# Mutating a nanobody against a response regulatory domain

The target was a response regulatory domain-containing protein from the Cyanobacteriota/Melainabacteria group.

Target sequence: MASILIIDDSAVQRVILRKILEKEGHDIIGDSSSGQDAIKLYKETKPDIVILDIVLYDANGIAILDELMNYDKQANVIMCSCTALRNVIAESIQLGAKGFMVKPVKSHLLLKTINKIMETNKSINESKNIS

Starting nanobody, numbered sequentially along the chain: QVQLQESGGGLVQAGGSLRLSCAASGTIDMIIYEGWYRQAPGKERELVASINGLGIIDYADSVKGRFTISRDNAKNTVYLQMNSLKPEDTAVYYCAVTPLRGGVFIASELYWGQGTQVTVSS

Here is the predicted structure of the unmutated complex.
């Protein structure tokens, strides 16, 4: 189970993501159509995962990713995009994104991505507690 | 499934050179991260060299100036040119990639080759 913040200016996309994620027991603790709200919402909700669209009507999602990662180096951001451009994906990862998905988002791949991120976080936390 | 095939390892005298190749095949949309790692007996696997989708290259300090990573995206192949080899470079060398597959990339999901032995004699 993970707490999830969704930033995507498509109402249809937000509904699709919410249905997939809530069916699997994840908690959508915030969603917004506005990239300019992203940092404020991140601070308020402290999500385990942010699903962030690259193209937003009011912002560049890559710039929002950079801002989130500068605020919280531990932020887990999954980028979403309509296209799979090598340089865009590579820039997202260089900035700290933990995942990238090309729309339309397939439910089993979204869920796999979330599970992998949450497994990695658990392993890191257990190592710190032991040492 | 992603499959990686390393080649180019072997036995070489100190000061010699080897060129490793790693060919990726399987269900891959594109490769975003490629790296070479090595593991000597009884030691942890360590990063040797990496290249990302922006072309940014990183080398371990112990190999800087001696090793060169490069890639051929058309062939899904990454190379490691190893010059001025030292006995300390003796290890099994693994290539690793992180691909976009089925429209999804997961940063923590590395796919590994089987490894190729490099042995440097004095």
């Amino acid at each position: 189970m993970a707490s999830i913040l969704i930033i995507d200016d498509s109402a249809v996309q937000r509904v699709i993501l919410r249905k997939i994620l809530e069916k699997e027991g994840h908690d959508i603790i915030g969603d917004s159509s506005s990239g300019q709200d992203a940092i404020k919402l991140y601070k308020e909700t402290k999500p385990d995962i942010v699903i962030l669209d690259i193209v937003l009507y009011d912002a560049n999602g890559i710039a929002i990713l950079d801002e989130l990662m500068n605020y919280d180096k531990q932020a887990n951001v999954i980028m979403c995009s309509c296209t799979a451009l090598r340089n865009v994906i590579a820039e997202s990862i260089q900035l700290g994104a933990k995942g990238f998905m090309v729309k339309p988002v397939k439910s089993h791949l979204l869920l796999k991505t979330i599970n992998k991120i949450m497994e990695t976080n658990k392993s890191i936390n257990e190592s710190k507690n032991i040492s | 499934q992603v499959q990686l095939q390393e080649s180019g390892g072997g036995l070489v005298q100190a000061g010699g050179s080897l060129r490793l190749s790693c060919a990726a095949s399987g269900t891959i949309d594109m490769i975003i991260y490629e790296g070479w790692y090595r593991q000597a007996p009884g030691k942890e696997r360590e990063l040797v060299a990496s290249i990302n989708g922006l072309g940014i290259i990183d080398y371990a300090d112990s190999v800087k100036g001696r090793f060169t990573i490069s890639r051929d995206n058309a062939k899904n192949t990454v190379y490691l040119q190893m010059n001025s080899l030292k006995p300390e470079d003796t290890a099994v060398y693994y290539c690793a990639v992180t691909p976009l597959r089925g429209g999804v990339f997961i940063a923590s999901e590395l796919y590994w080759g089987q490894g190729t032995q490099v042995t440097v004699s004095s």

All structures and effects on binding here are a model's predictions, presumably reasonable but not measured.

## The CDR loops and the target's helices

Step 1 applied p.Asp58Asn + p.Thr98Arg to the starting nanobody, and by the model's reckoning the variant was a stronger binder. Neither position, in CDR2 and CDR3 respectively, touched the target steadily before or after. Elsewhere, binder Ile32 gained packing against target Arg86. The pair made the nanobody more positive, but the contacts did not show why it helped. Both mutations entered the running best.

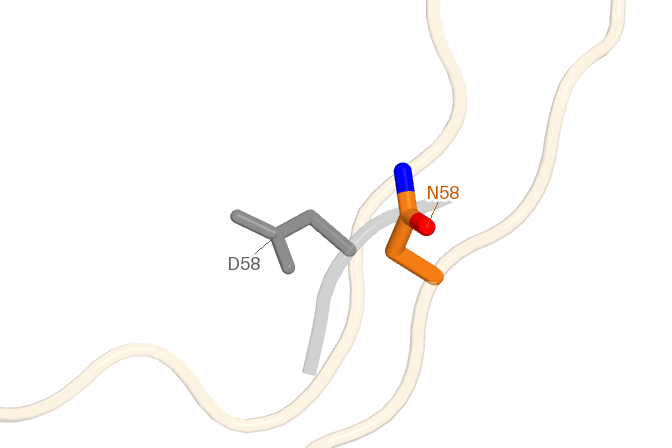
The p.Asp58Asn site, with the old side chain gray and the new one orange; target residues, blue in the close-ups, are too distant to appear here. These views use one predicted model apiece and draw its polar contacts as dashes; the text follows the consensus of the predictions, so the two can differ.

In step 2, binding was evaluated for p.Ile31Val + p.Arg101Ile + p.Phe105Leu + p.Leu110Gln, which in the prediction neither helped nor hurt. In CDR1, Val31 kept the backbone hydrogen bond to target Arg86. In CDR3, Ile101 removed a positive charge near target Lys112 but only grazed target Leu109. Leu105 retained phenylalanine's packing on target Ile93 and its backbone bond to target Phe100, while losing target Ile89. Position 110 stayed out of contact. Gains and losses may have cancelled, and the set was not kept.

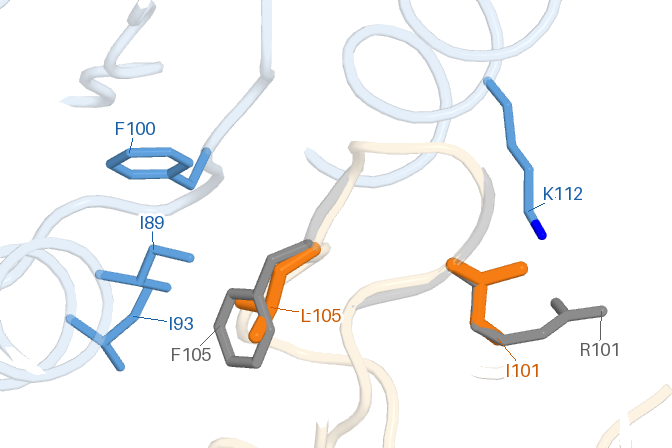
Mutations p.Phe105Leu and p.Arg101Ile with target Ile89, Ile93, Phe100 and Lys112.

When p.Met30Tyr was applied in step 3, binding was predicted to weaken. Like methionine, this CDR1 tyrosine lay against target Ala84 and Arg86, and it added a hydrogen bond to the Ala84 backbone. However, binder Ile32 lost its packing on target Arg86, and binder Phe105 lost target Ile89. The rigid ring may have displaced its neighbours, costing more than the new bond returned. Met30 stayed.

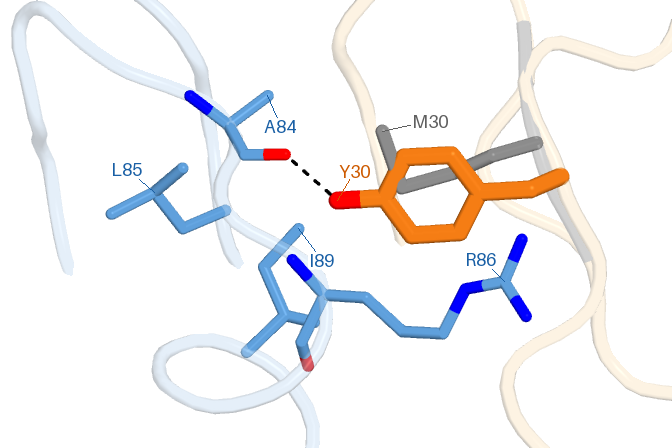
Mutation p.Met30Tyr with target Ala84, Leu85, Arg86 and Ile89.

Step 4 examined p.Met30Gln + p.Gly102Glu + p.Gly103Leu + p.Tyr111Asn, and modelled binding was greatly diminished. No reliable complex emerged, so there were no new contacts to read. Previously, binder Met30 had rested on target Ala84 and Arg86, while in CDR3 Gly102 had brushed target Leu109, Gly103 had bonded backbone to backbone with target Val102, and Tyr111 had made no steady contact. Replacing adjacent glycines could have restricted the loop's shape, but no single mutation could be blamed. All four were dropped.

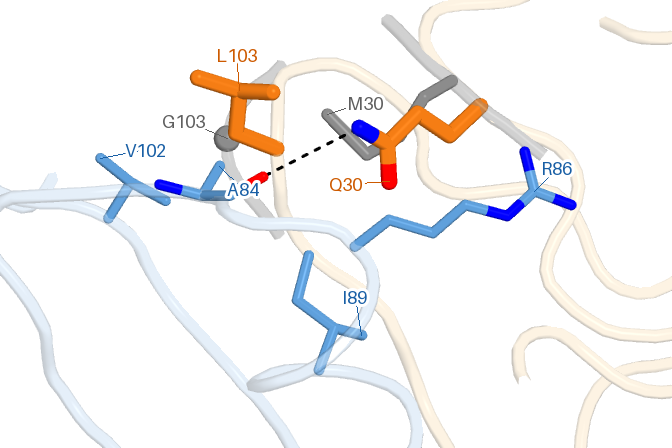
Mutations p.Gly103Leu and p.Met30Gln with target Ala84, Arg86, Ile89 and Val102.

## CDR3 along the target's strand

The step 5 variant, p.Arg98Ser + p.Phe105Leu + p.Ile106Leu + p.Leu110Arg, was computed to bind about as well as the running best. Binder positions 98 and 110 remained without steady contacts. Leu105 again held target Ile93 and Phe100 but not Ile89, and binder Ala107 gained packing on Ile93. Whereas Ile106 had lain against target Lys112, Thr113 and Lys116, Leu106 shifted to Lys116 and Ile117. Binder Glu109 also lost its salt bridge to Lys116. This apparently even trade was not adopted.

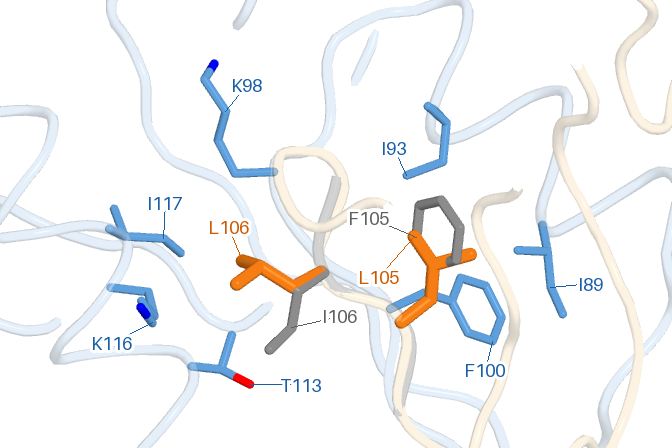
Mutations p.Phe105Leu and p.Ile106Leu with target residues including Ile93, Phe100, Thr113, Lys116 and Ile117.

Step 6 evaluated p.Phe105Leu alone, which helped predicted binding. Leucine gave up target Ile89 but preserved the packing on Ile93 and the backbone bond to Phe100. Binder Leu100 now reached target Val102, and binder Ala107 reached target Ile93. A smaller hydrophobic side chain plausibly let the loop settle closer. The result also suggested that accompanying mutations had masked this benefit in steps 2 and 5. Leu105 joined the running best.

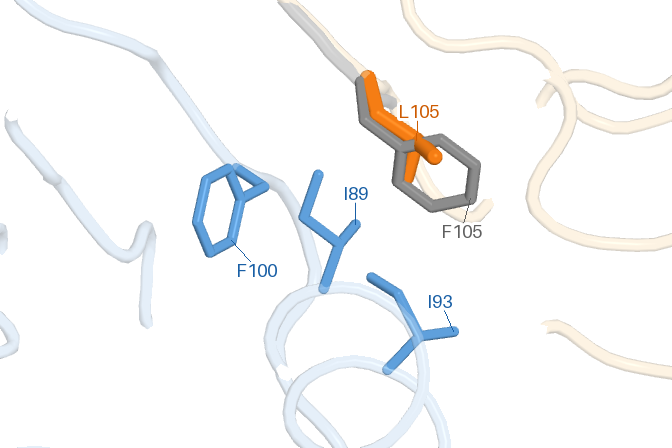
Mutation p.Phe105Leu with target Ile89, Ile93 and Phe100.

## CDR2 and the helix face

With p.Leu54Tyr + p.Ser108Gln applied in step 7, the association was expected to weaken. In CDR2, Leu54 had covered target Asn87, Ala90 and Glu91, whereas Tyr54 lost Asn87. In CDR3, Ser108 had scarcely reached target Lys116, while Gln108 hydrogen-bonded to that residue's backbone and both bonded to and packed against target Thr120. Surface hydrogen bonds compete with water and may bring little gain, and the ring may have fitted the helix poorly. The two effects could not be separated, and neither mutation was retained.

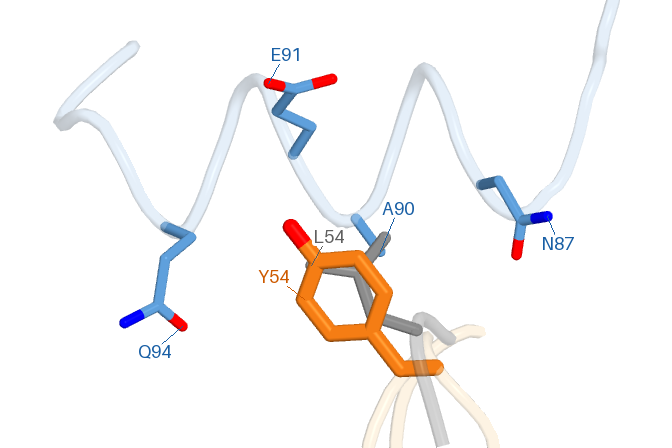
Mutation p.Leu54Tyr with target Asn87, Ala90, Glu91 and Gln94.

Step 8 examined p.Ile31Val + p.Glu34Tyr + p.Leu54Met + p.Leu110Gln, and computed binding was enhanced. Val31 maintained the backbone bond to target Arg86, and the flexible Met54 covered target Asn87, Ala90 and Glu91 as leucine had. Binder positions 34, in CDR1, and 110 had no steady contacts before or after. Framework Arg71 no longer sat close to target Arg86, which may have eased charge repulsion, although binder Leu100 lost target Val102. All four mutations were carried forward, with their individual contributions unresolved.

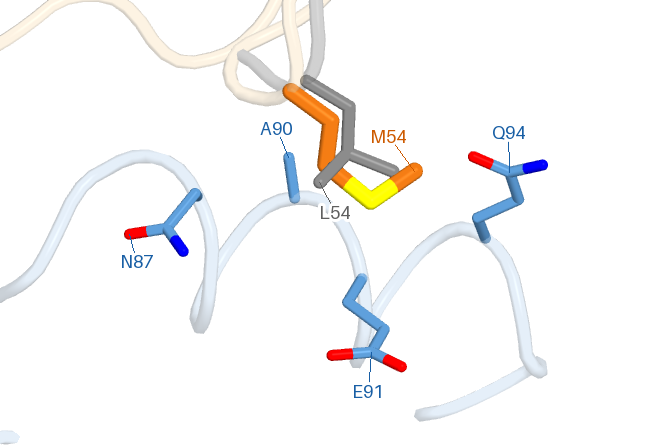
Mutation p.Leu54Met with target Asn87, Ala90, Glu91 and Gln94.

## The hydrophobic patch between helix and strand

In step 9, the model judged p.Ile32Phe + p.Ile56Val + p.Leu100Phe + p.Leu105Val a far weaker binder than the running best. Phe32 in CDR1 kept target Ile89 and Ala90 but exchanged Arg86 for Ile93, and Val56 in CDR2 lost a faint touch on target Gln94. The new phenylalanine at binder position 100 reached beyond target Ile89 to Ala84 and Val102. Val105 kept leucine's contacts and added packing on target Phe100, while binder Asn52 gained target Ala90. More contact thus did not mean a better fit, perhaps because two new rings crowded the same patch. The set was discarded.

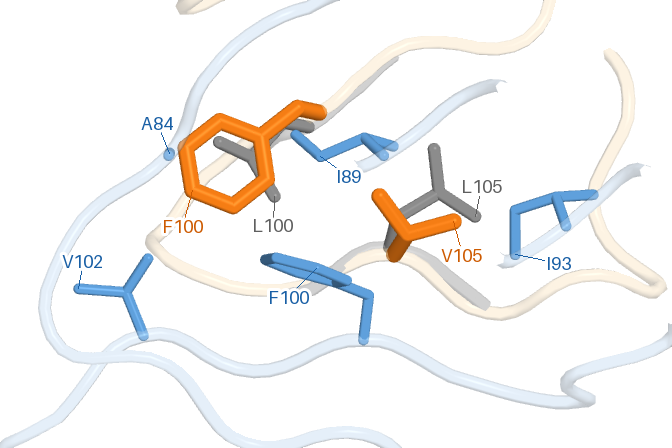
Mutations p.Leu105Val and p.Leu100Phe with target Ala84, Ile89, Ile93, Phe100 and Val102.

Binding was evaluated in step 10 for p.Gly103Tyr, which hurt it severely in the prediction. Tyrosine preserved the backbone bond to target Val102 and added packing on Val102 and Ala84, but binder Ala107 lost target Ile93. Glycine can adopt backbone angles that are unfavorable for other residues, so the substitution may have strained or shifted CDR3. Gly103 stayed.

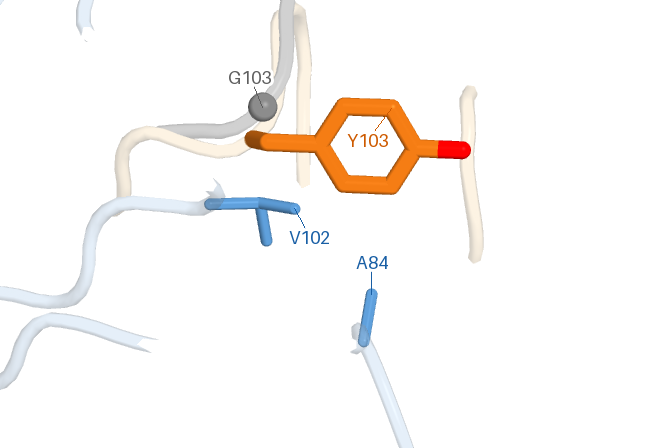
Mutation p.Gly103Tyr with target Ala84 and Val102.

When step 11 introduced p.Leu105Ile, the predicted hold on the target weakened. Isoleucine kept the backbone bond to target Phe100 and packed against that residue, but lost target Ile93. The two isomers are similarly hydrophobic, so shape was the likely difference: isoleucine branches nearer the backbone and presents its bulk in another direction. Leu105 was retained.

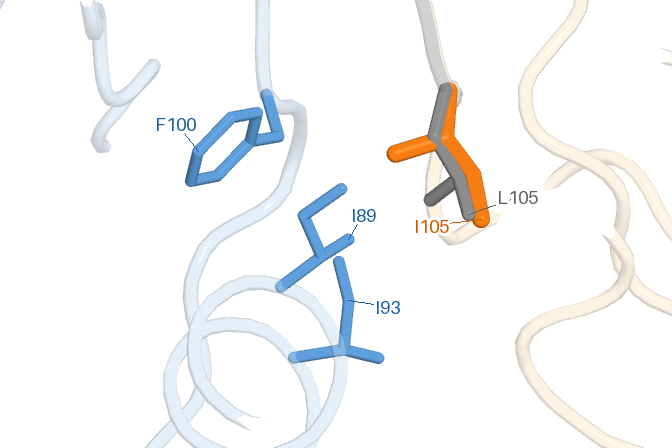
Mutation p.Leu105Ile with target Ile89, Ile93 and Phe100.

Step 12 examined p.Arg98Lys + p.Gly103Asp + p.Val104Ala + p.Leu105Met, and modelled binding was sharply diminished. The model could not place this nanobody with confidence. Binder Arg98 had made no steady contact, but Gly103 and Leu105 had supplied backbone bonds to the target's strand, Leu105 had touched target Ile93, and Val104 had rested on target Met101 and Leu109. A charge at 103 and less hydrophobic bulk at 104 were plausible, unseparated causes. None of the mutations was kept.

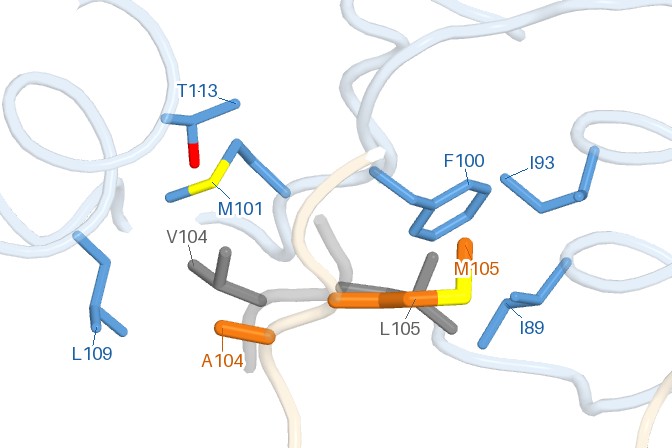
Mutations p.Leu105Met and p.Val104Ala with target residues including Ile93, Phe100, Met101 and Leu109.

By the model's reckoning, p.Gly103Phe in step 13 made a much weaker binder than the running best. Where glycine had bonded to the backbone of target Val102, phenylalanine yielded no dependable bound structure. This result argued against tyrosine's hydroxyl being the problem in step 10 and pointed instead to bulk or lost backbone freedom. The glycine remained.

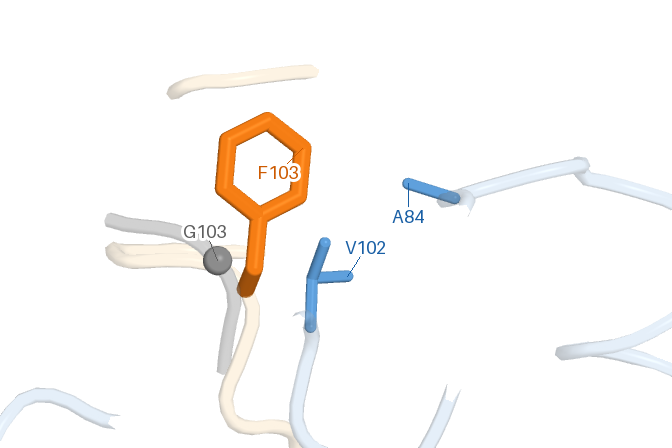
Mutation p.Gly103Phe with target Ala84 and Val102.

## Contacts around target Ile93 and Gln94

Step 14 evaluated p.Asn52Ser + p.Ala107Met, which hurt computed binding. In CDR2, Asn52 had hydrogen-bonded to target Gln94, whereas the shorter serine made no steady contact. In CDR3, Met107 reproduced alanine's packing on target Ile93 and Lys98 and its backbone bond to Lys98, without reaching anything new. The lost hydrogen bond was the visible suspect, though methionine's bulk might also have mattered. The pair was dropped.

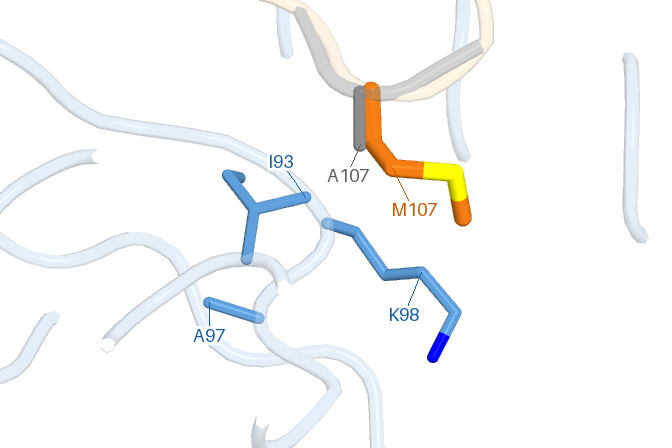
Mutation p.Ala107Met with target Ile93, Ala97 and Lys98.

When p.Leu105Gln was applied in step 15, binding was expected to weaken greatly. Glutamine lost both the packing on target Ile93 and the backbone bond to target Phe100, which it now only skimmed. A polar amide is costly to bury among hydrophobic groups, and this probably pulled the segment out of its pairing with the strand. Leu105 stayed.

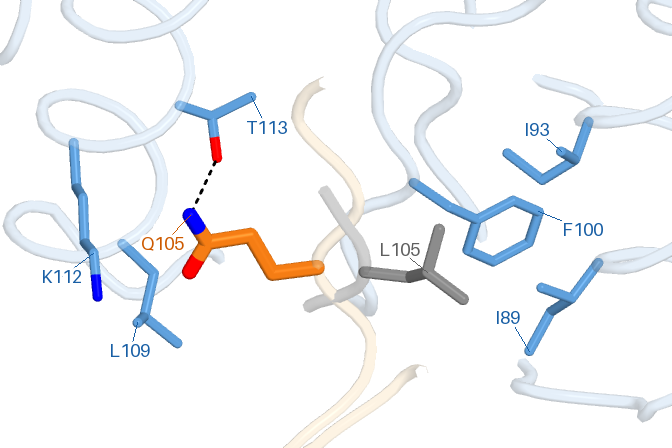
Mutation p.Leu105Gln with target residues including Ile89, Ile93 and Phe100.

Step 16 examined p.Asn52Gly, and predicted binding was diminished. The hydrogen bond to target Gln94 disappeared, and nothing replaced it. Together with the serine variant, this suggested that asparagine's amide had the reach needed for a useful bond. The running best kept Asn52.

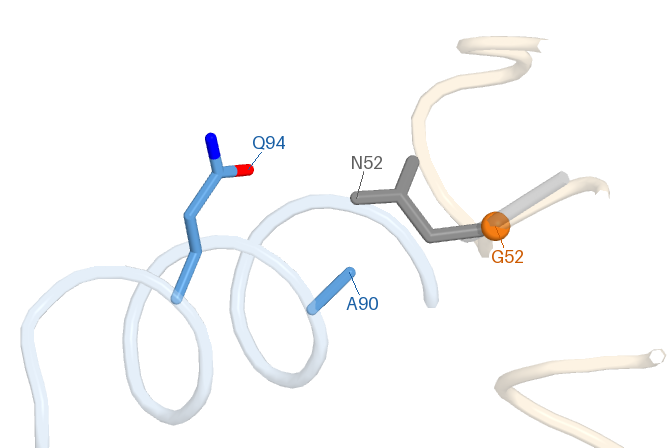
Mutation p.Asn52Gly with target Ala90 and Gln94.

## The assembled interface

The best design overall came from step 8 and carried p.Ile31Val + p.Glu34Tyr + p.Leu54Met + p.Asp58Asn + p.Thr98Arg + p.Phe105Leu + p.Leu110Gln. It was predicted to bind far better than the starting nanobody, with a confidently modelled interface.

Its sequence: QVQLQESGGGLVQAGGSLRLSCAASGTIDMVIYYGWYRQAPGKERELVASINGMGIINYADSVKGRFTISRDNAKNTVYLQMNSLKPEDTAVYYCAVRPLRGGVLIASEQYWGQGTQVTVSS

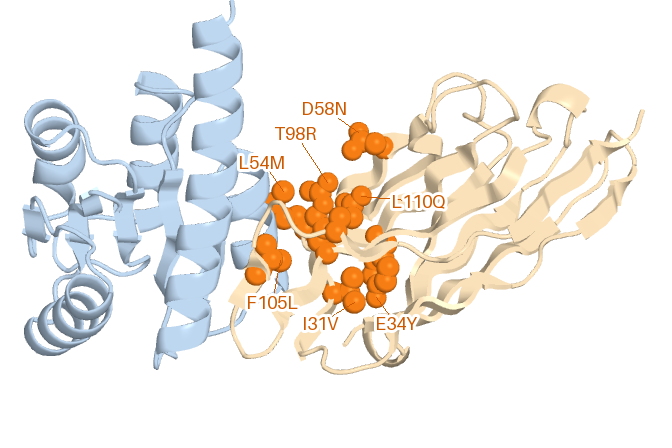
The whole final complex, with the target pale blue, the binder pale orange and side chains that differ from the start shown as orange spheres.

Against this target, the predictions favored a CDR3 that paired with the exposed strand, with binder Gly103, Leu105 and Ala107 making backbone bonds to target Val102, Phe100 and Lys98. Position 103 favored glycine, as every replacement tried, alone or in combination, came with a large predicted loss. At 105, leucine against target Ile93 outperformed phenylalanine, isoleucine and especially glutamine. Beside these, hydrophobic Val104 covered target Met101 and Leu109, Ile106 lay against target Lys112, Thr113 and Lys116, and acidic Glu109 paired with target Lys112.

On the helix running from target Arg86 to Gln94, the favored design used non-aromatic hydrophobic side chains at binder positions 30, 32, 54 and 100. These were supported by a backbone bond from Val31 to target Arg86, framework Asn73 resting on that arginine, and the Asn52 hydrogen bond to target Gln94. The predictions advised against adding aromatic rings along this surface, shortening Asn52, placing a polar side chain at 105, or pursuing extra contacts at the expense of the existing fit.